A nanobody against invasion associated locus B protein

The target is the invasion associated locus B (IalB) protein from Rhodobacterales: MKHLVIGLVWVALSGNWAEAQVSEWGTSGDWHVRIDAAVGNGCYIEKDFESGIRLAFGYLPDLEGGFISAFSADWLERPLDETGNVKFFTSEEKFAGEVEMMVRDGMPGGRAFFNNPAFALEIAKRRSLRVLGPEGGEFEVDLTGSARAIAEMERCQAAQG

The starting design is a 123-residue nanobody: QVQLQESGGGLVQAGGSLRLSCAASERTFKISIMGWFRQAPGREREFLAQIFLNDDDTYYAESVKDRTTISRDNAKNTVYLEMNNLNADDTGIYFCAALPVGRIAGPDEFDYWGQGTQVTVSS

The two are predicted to dock like this:
Amino acid sequence: MKHLVIGLVWVALSGNWAEAQVSEWGTSGDWHVRIDAAVGNGCYIEKDFESGIRLAFGYLPDLEGGFISAFSADWLERPLDETGNVKFFTSEEKFAGEVEMMVRDGMPGGRAFFNNPAFALEIAKRRSLRVLGPEGGEFEVDLTGSARAIAEMERCQAAQG
Amino acid sequence: QVQLQESGGGLVQAGGSLRLSCAASERTFKISIMGWFRQAPGREREFLAQIFLNDDDTYYAESVKDRTTISRDNAKNTVYLEMNNLNADDTGIYFCAALPVGRIAGPDEFDYWGQGTQVTVSS
């Protein structure tokens, strides 16, 4: 009779571990380098700013693209899976597009998908990034240390396959 | 397939205005953004303006924002570019471009492009 073993297997299989699909690769200064198994082991850099914004840049290998994402507990929740218009500004680039509205780790925000991940990573290496979101929401962040963090993220991505 | 057709190009006097149209055929994908670019001979293609088709929000290149308007006709898949106070530096081929729903692109990464229409500004 499979008394205790069956019970343990049922408990282990019933859980949703979507949050456990992100693992730590390492750090570079204030930047984390992490791996998201849910998108094909995409490596990315992530930083929590004093303003309360969590910003990330990286790869989405399953979609053959890259991303920029931003989240904050101070932002209003929006309907999931809606898109919103955003504008991005650096000293070198001005561009716009739709982002997928999301909630991650209890924080509202969005993710911008890029067909060419190299472009998203060049944005990440700028000195600063200003973002104008839906309904006039706006933030600007200092990207100091990001170029070194991207170099570590590239090592991370090379190790994934 | 999305096909984009520009019209309204030609010869314009310096100080004058242009009004270009771009008609889009929606055969394969829903389009979220349409934009206008231009290219002078021997130079890189330059972003001018874009419009979000879901809410008519707009974005302009800094170099032309004071004299440029992008707009559209909601009843038609047609986008317009107006540019005033033209000068010789505005001579070039003007392109319409389109981006599918759910994507962001840098200036050179739009998915669909028209064949272009020549605008020549005479002094």

Binding effects and structures described here are all predictions, and none has been measured. Numbering runs sequentially along each chain, without an antibody scheme.

The nanobody lies across several target strands. In its CDR2, N54 and D55 hydrogen-bond to target N85, D57 forms a salt bridge with target K87, and F52 and Y59 rest on the strand surface. In CDR3, I104 nestles among target F88, F95 and F114, while P107 and E109 reach the helical target residue F119.

The first variant, F52V, is predicted to bind worse than the start. The phenylalanine covers target N85 and A96 through E98, whereas the valine variant cannot be placed reliably. A small branched side chain probably cannot span this surface.

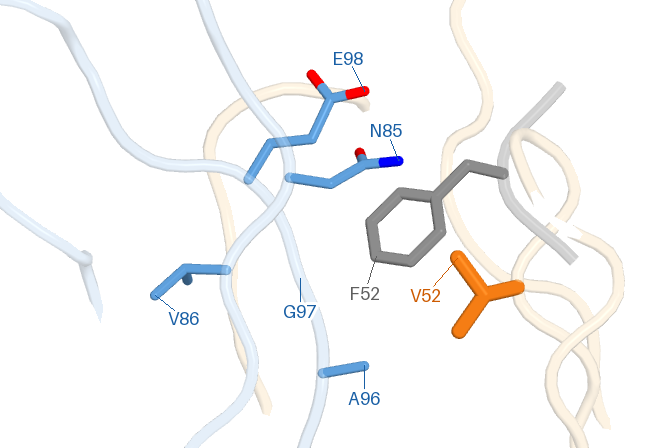
F52V near target N85 and A96 through E98, with the old side chain gray, the new one orange and target residues blue. Throughout, dashed lines are the polar contacts of just the one model drawn; the text follows the consensus of the predictions, so the two can differ.

Q50V, in CDR2, gives a predicted gain and becomes the running best. Glutamine only grazes target A96 and G97, and valine makes no lasting contact, so the benefit may be indirect. Elsewhere, binder S32 gains a hydrogen bond to target E98, while binder I104 loses its backbone bond to target F113.

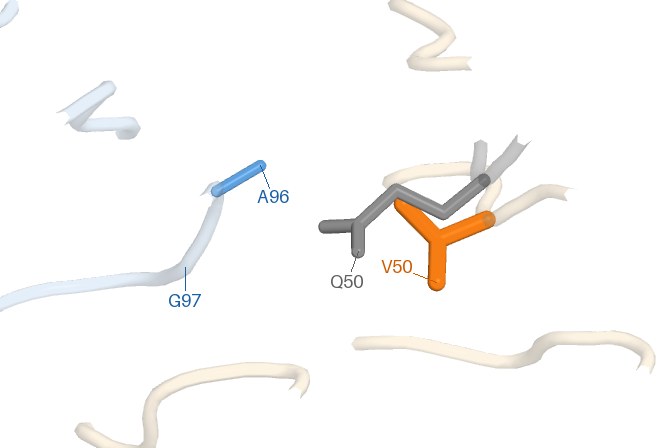
Q50V beside target A96 and G97.

With F52Y, predicted binding is reduced. Tyrosine keeps the ring that lies over target N85 and A96 through E98, but adds a hydroxyl that may be hard to accommodate. The variant's position on the target is uncertain.

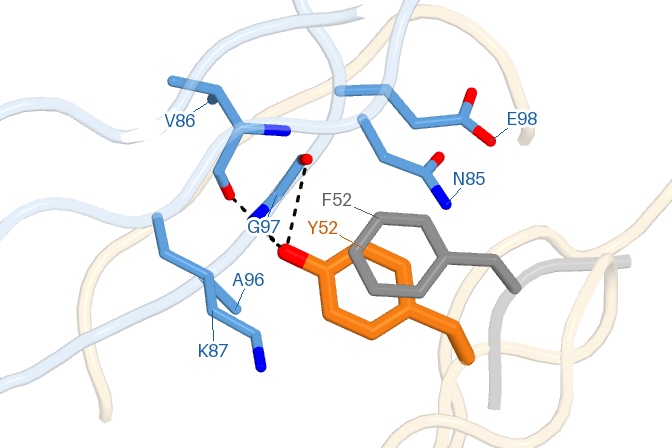
F52Y with target N85 through K87 and A96 through E98.

Combining S32R, D55N and D57F brings a large predicted loss. The original residues bond to target E98, N85 and K87, respectively, and no dependable model of the new complex emerges. Removing both acids near the lysine may be costly, but the substitutions cannot be judged separately.

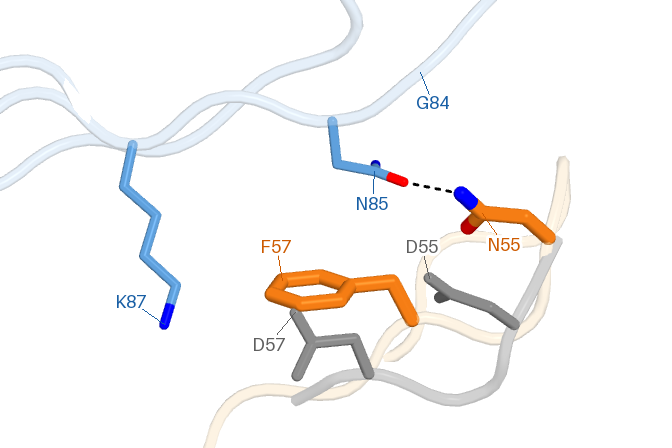
D57F and D55N near target G84, N85 and K87.

S32H with N54D is strongly disfavored by the calculation. Both alter hydrogen-bonding residues, the serine facing target E98 and the asparagine facing target N85. With the binding arrangement unresolved, the cause remains open.

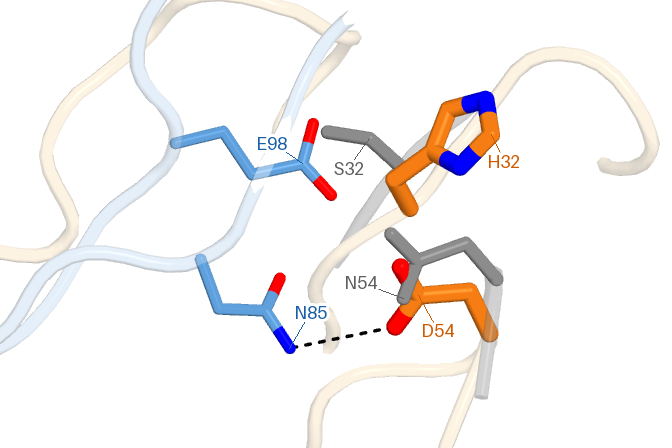
N54D and S32H with target N85 and E98.

N54S and G102P together make a much poorer predicted binder, without a trustworthy placement. Serine may be too short to reach target N85. Proline restricts the backbone and lacks an amide hydrogen, which could disrupt the bond that glycine makes with target E98.

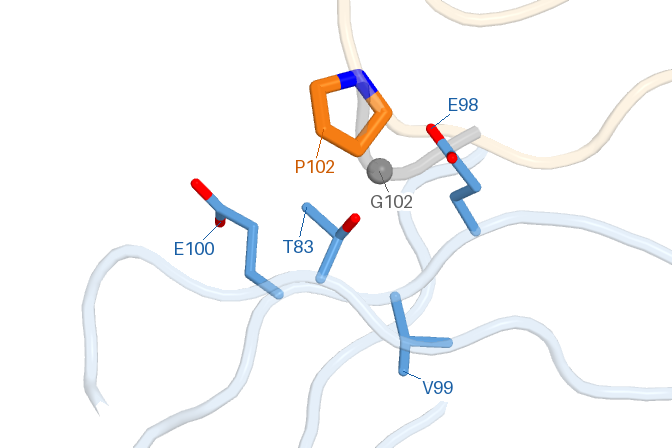
G102P near target T83 and E98 through E100.

For the CDR3 substitutions I104V, P107F and D108N, predicted binding is greatly improved, and all three enter the running best. V104 keeps the hydrophobic contacts of isoleucine, adds target A96 and restores the backbone bond to target F113. P107 had ceased to make steady contact, but F107 lies against target K94, F95 and A96 and pairs with the K94 backbone. Position 108 has no persistent contact before or after. Closer strand pairing plausibly outweighs the lost bonds from binder S32 to target E98 and binder E62 to target K94, although no single substitution can be credited.

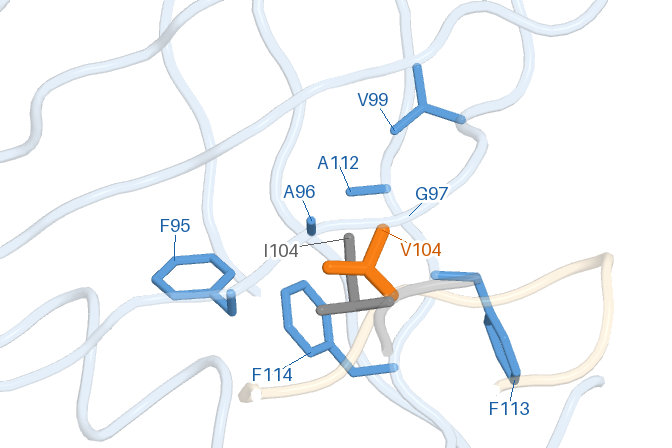
I104V among target F95, A96, G97, F113 and F114.

The variant carrying D57N and F107L is predicted to bind far worse. Neutral N57 gives up the salt bridge and scarcely reaches target K87. Leucine retains the backbone bond and contact with target K94, but leaves F95 and A96. Either the missing charge or the reduced coverage could account for the loss.

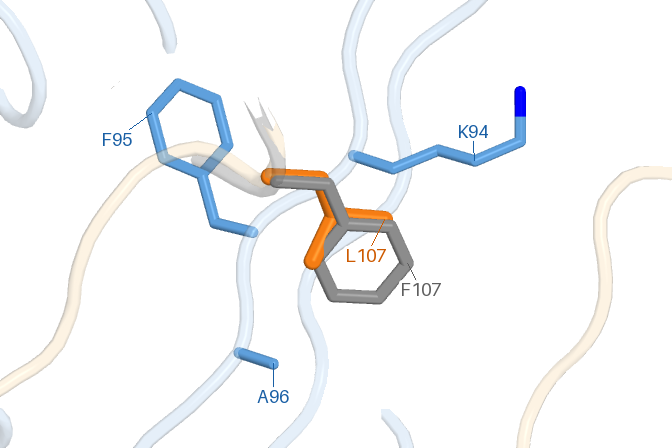
F107L alongside target K94, F95 and A96.

S32R with G106P is favored by the calculation, and the pair is carried forward. In CDR1, serine merely touches target E98, whereas the long, positive arginine forms a salt bridge with it and hydrogen-bonds to target T83, N85 and the G84 backbone. Proline turns glycine's glancing contacts into packing against target F95 and F119, and may stiffen CDR3. Either could contribute, and the earlier loss involving S32R evidently does not rule out arginine here.

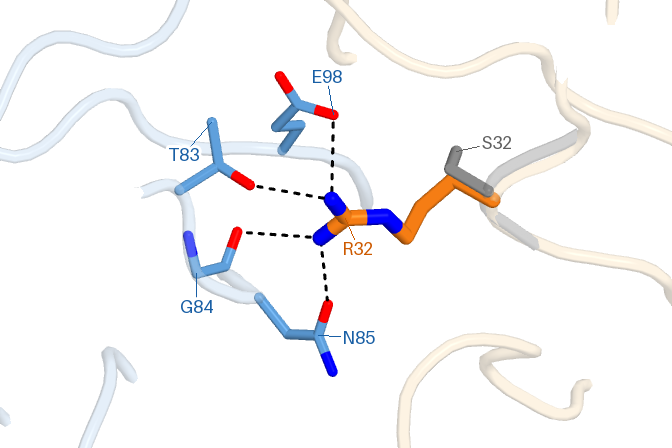
S32R with target T83, G84, N85 and E98.

A large predicted loss follows N54D, G102S and V104I. D54 still bonds to target N85, though binder R32 no longer does. S102 loses glycine's backbone bond to target E98, and neighboring binder R103 loses its own. I104 reaches target F119 but leaves A96 and G97. A side chain at 102 or extra bulk at 104 may push the loop off the strand.

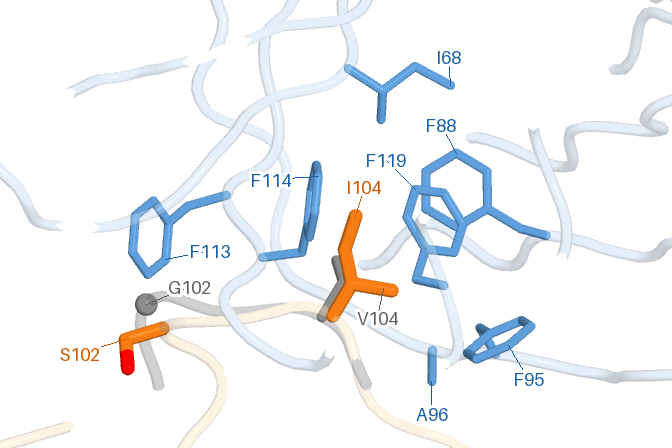
V104I and G102S, with target F88, F95, F113, F114 and F119.

Y59E, L99I and R103F leave predicted binding sharply reduced. Glutamate trades the tyrosine's contacts with target K87, F89 and K94 for a salt bridge to K87. Position 99 remains marginal, while F103 keeps the backbone bond to target E98 and meets target F113 and N115. These additions apparently fail to offset the missing tyrosine ring and the departure of binder P106 and E109 from target F119.

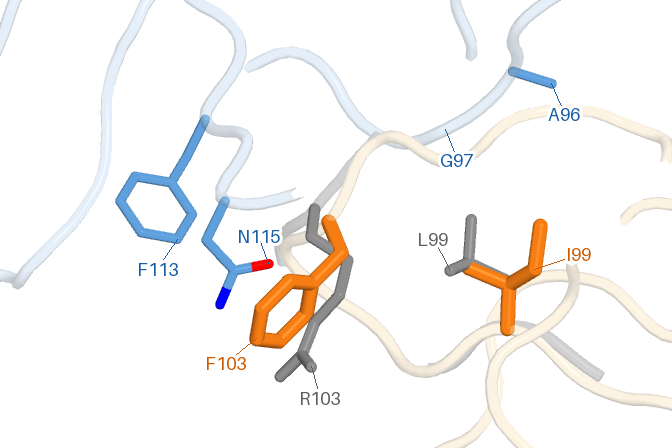
R103F and L99I near target A96, G97, F113 and N115.

The combination of I33S, P106M and F107V is heavily disfavored by the calculation. The replaced residues together cover target K94, F95, A96 and F119, and the new complex is too uncertain to interpret. Smaller side chains at 33 and 107 and a looser backbone at 106 could each be responsible.

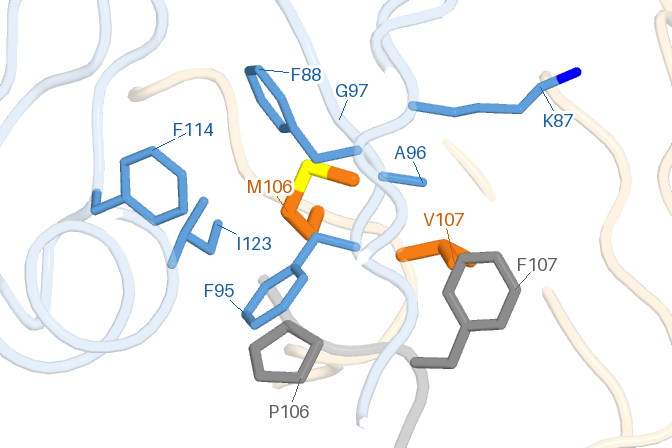
P106M and F107V, laid onto the earlier design's pose, near target F88, F95, A96 and F114.

F52Y, now on the current running best, is a poorer predicted binder. Tyrosine preserves the contacts with target N85 and K87 and adds hydrogen bonds to the backbone of target V86 and G97, while binder V104 loses target F95. The new bonds may not repay the cost of stripping water from the hydroxyl.

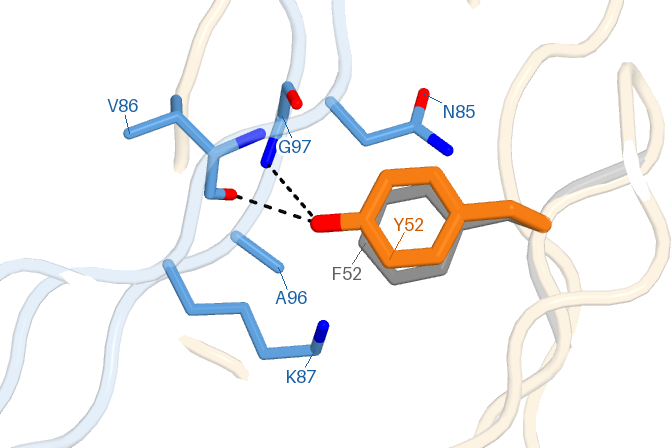
F52Y between target N85 through K87 and target A96 and G97.

R103E together with A105S is predicted to bind much worse. E103 exchanges the backbone bond to target E98 for contact with target F113 and a hydrogen bond to target N115. S105 maintains backbone pairing with target A96. Binder R32 also loses its bonds to target T83 and N85. Reversing a charge near acidic E98 may be unfavorable, as may a polar serine beside the hydrophobic patch.

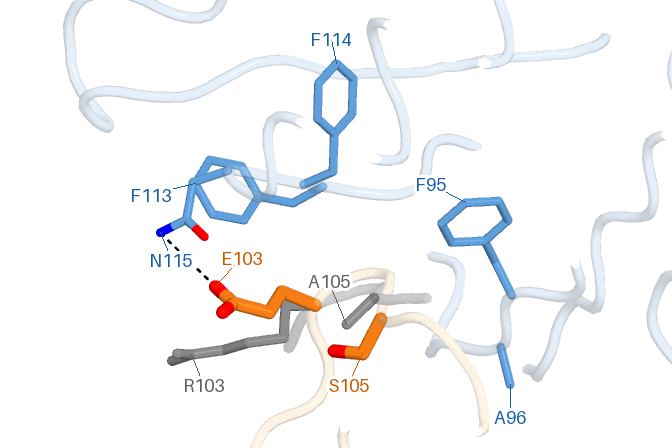
R103E and A105S with target F95, A96, F113, F114 and N115.

With T58W in CDR2, predicted binding is essentially unchanged, and the running best stays. Threonine brushes target K87, and the tryptophan variant bonds to it through the backbone, suggesting that the large ring adds little.

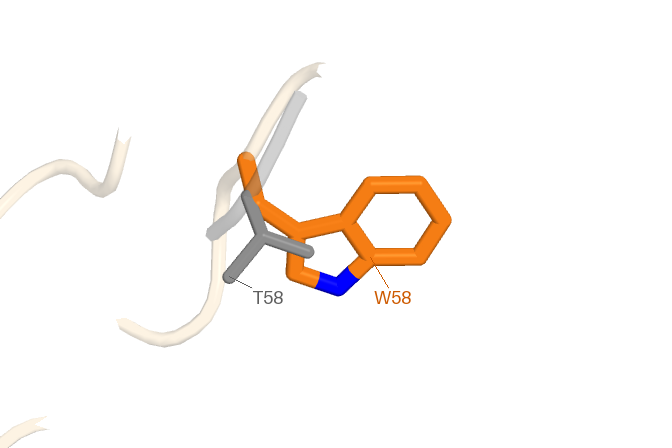
T58W, with no target residue close enough to be drawn.

The best design overall carries S32R, Q50V, I104V, G106P, P107F and D108N. It has a confidently modelled interface and is predicted to bind far better than the start: QVQLQESGGGLVQAGGSLRLSCAASERTFKIRIMGWFRQAPGREREFLAVIFLNDDDTYYAESVKDRTTISRDNAKNTVYLEMNNLNADDTGIYFCAALPVGRVAPFNEFDYWGQGTQVTVSS

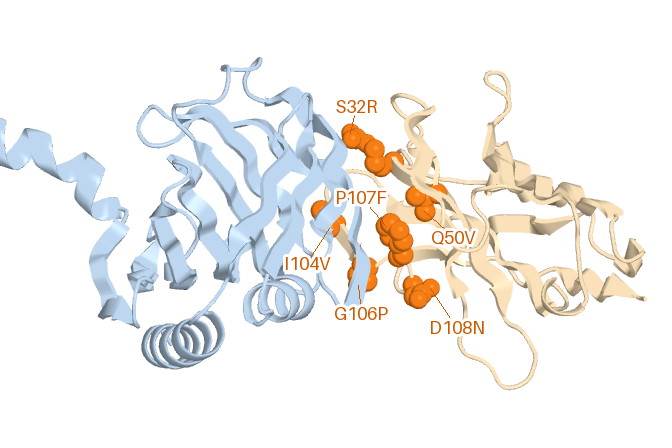
The final complex, with the target pale blue, the binder pale orange and side chains that differ from the start as orange spheres.

Against this target, the predictions favor a CDR3 whose backbone pairs with target K94, A96, E98 and F113. The preferred loop has glycine at 102, arginine at 103, compact hydrophobic residues at 104 through 106 to meet the phenylalanine-rich patch, and an aromatic ring at 107. Beside it, the favored binder offers arginine at 32 for target E98, hydrogen-bonding residues at 54 and 55 for target N85, an acid at 57 for target K87, and tyrosine at 59. Most of these preferences are inferred from combined substitutions.

Single substitutions give the clearest guidance: valine is favored over glutamine at binder position 50, and phenylalanine over valine or tyrosine at 52. The predictions also argue against giving up aromatic coverage or backbone pairing for additional polar contacts.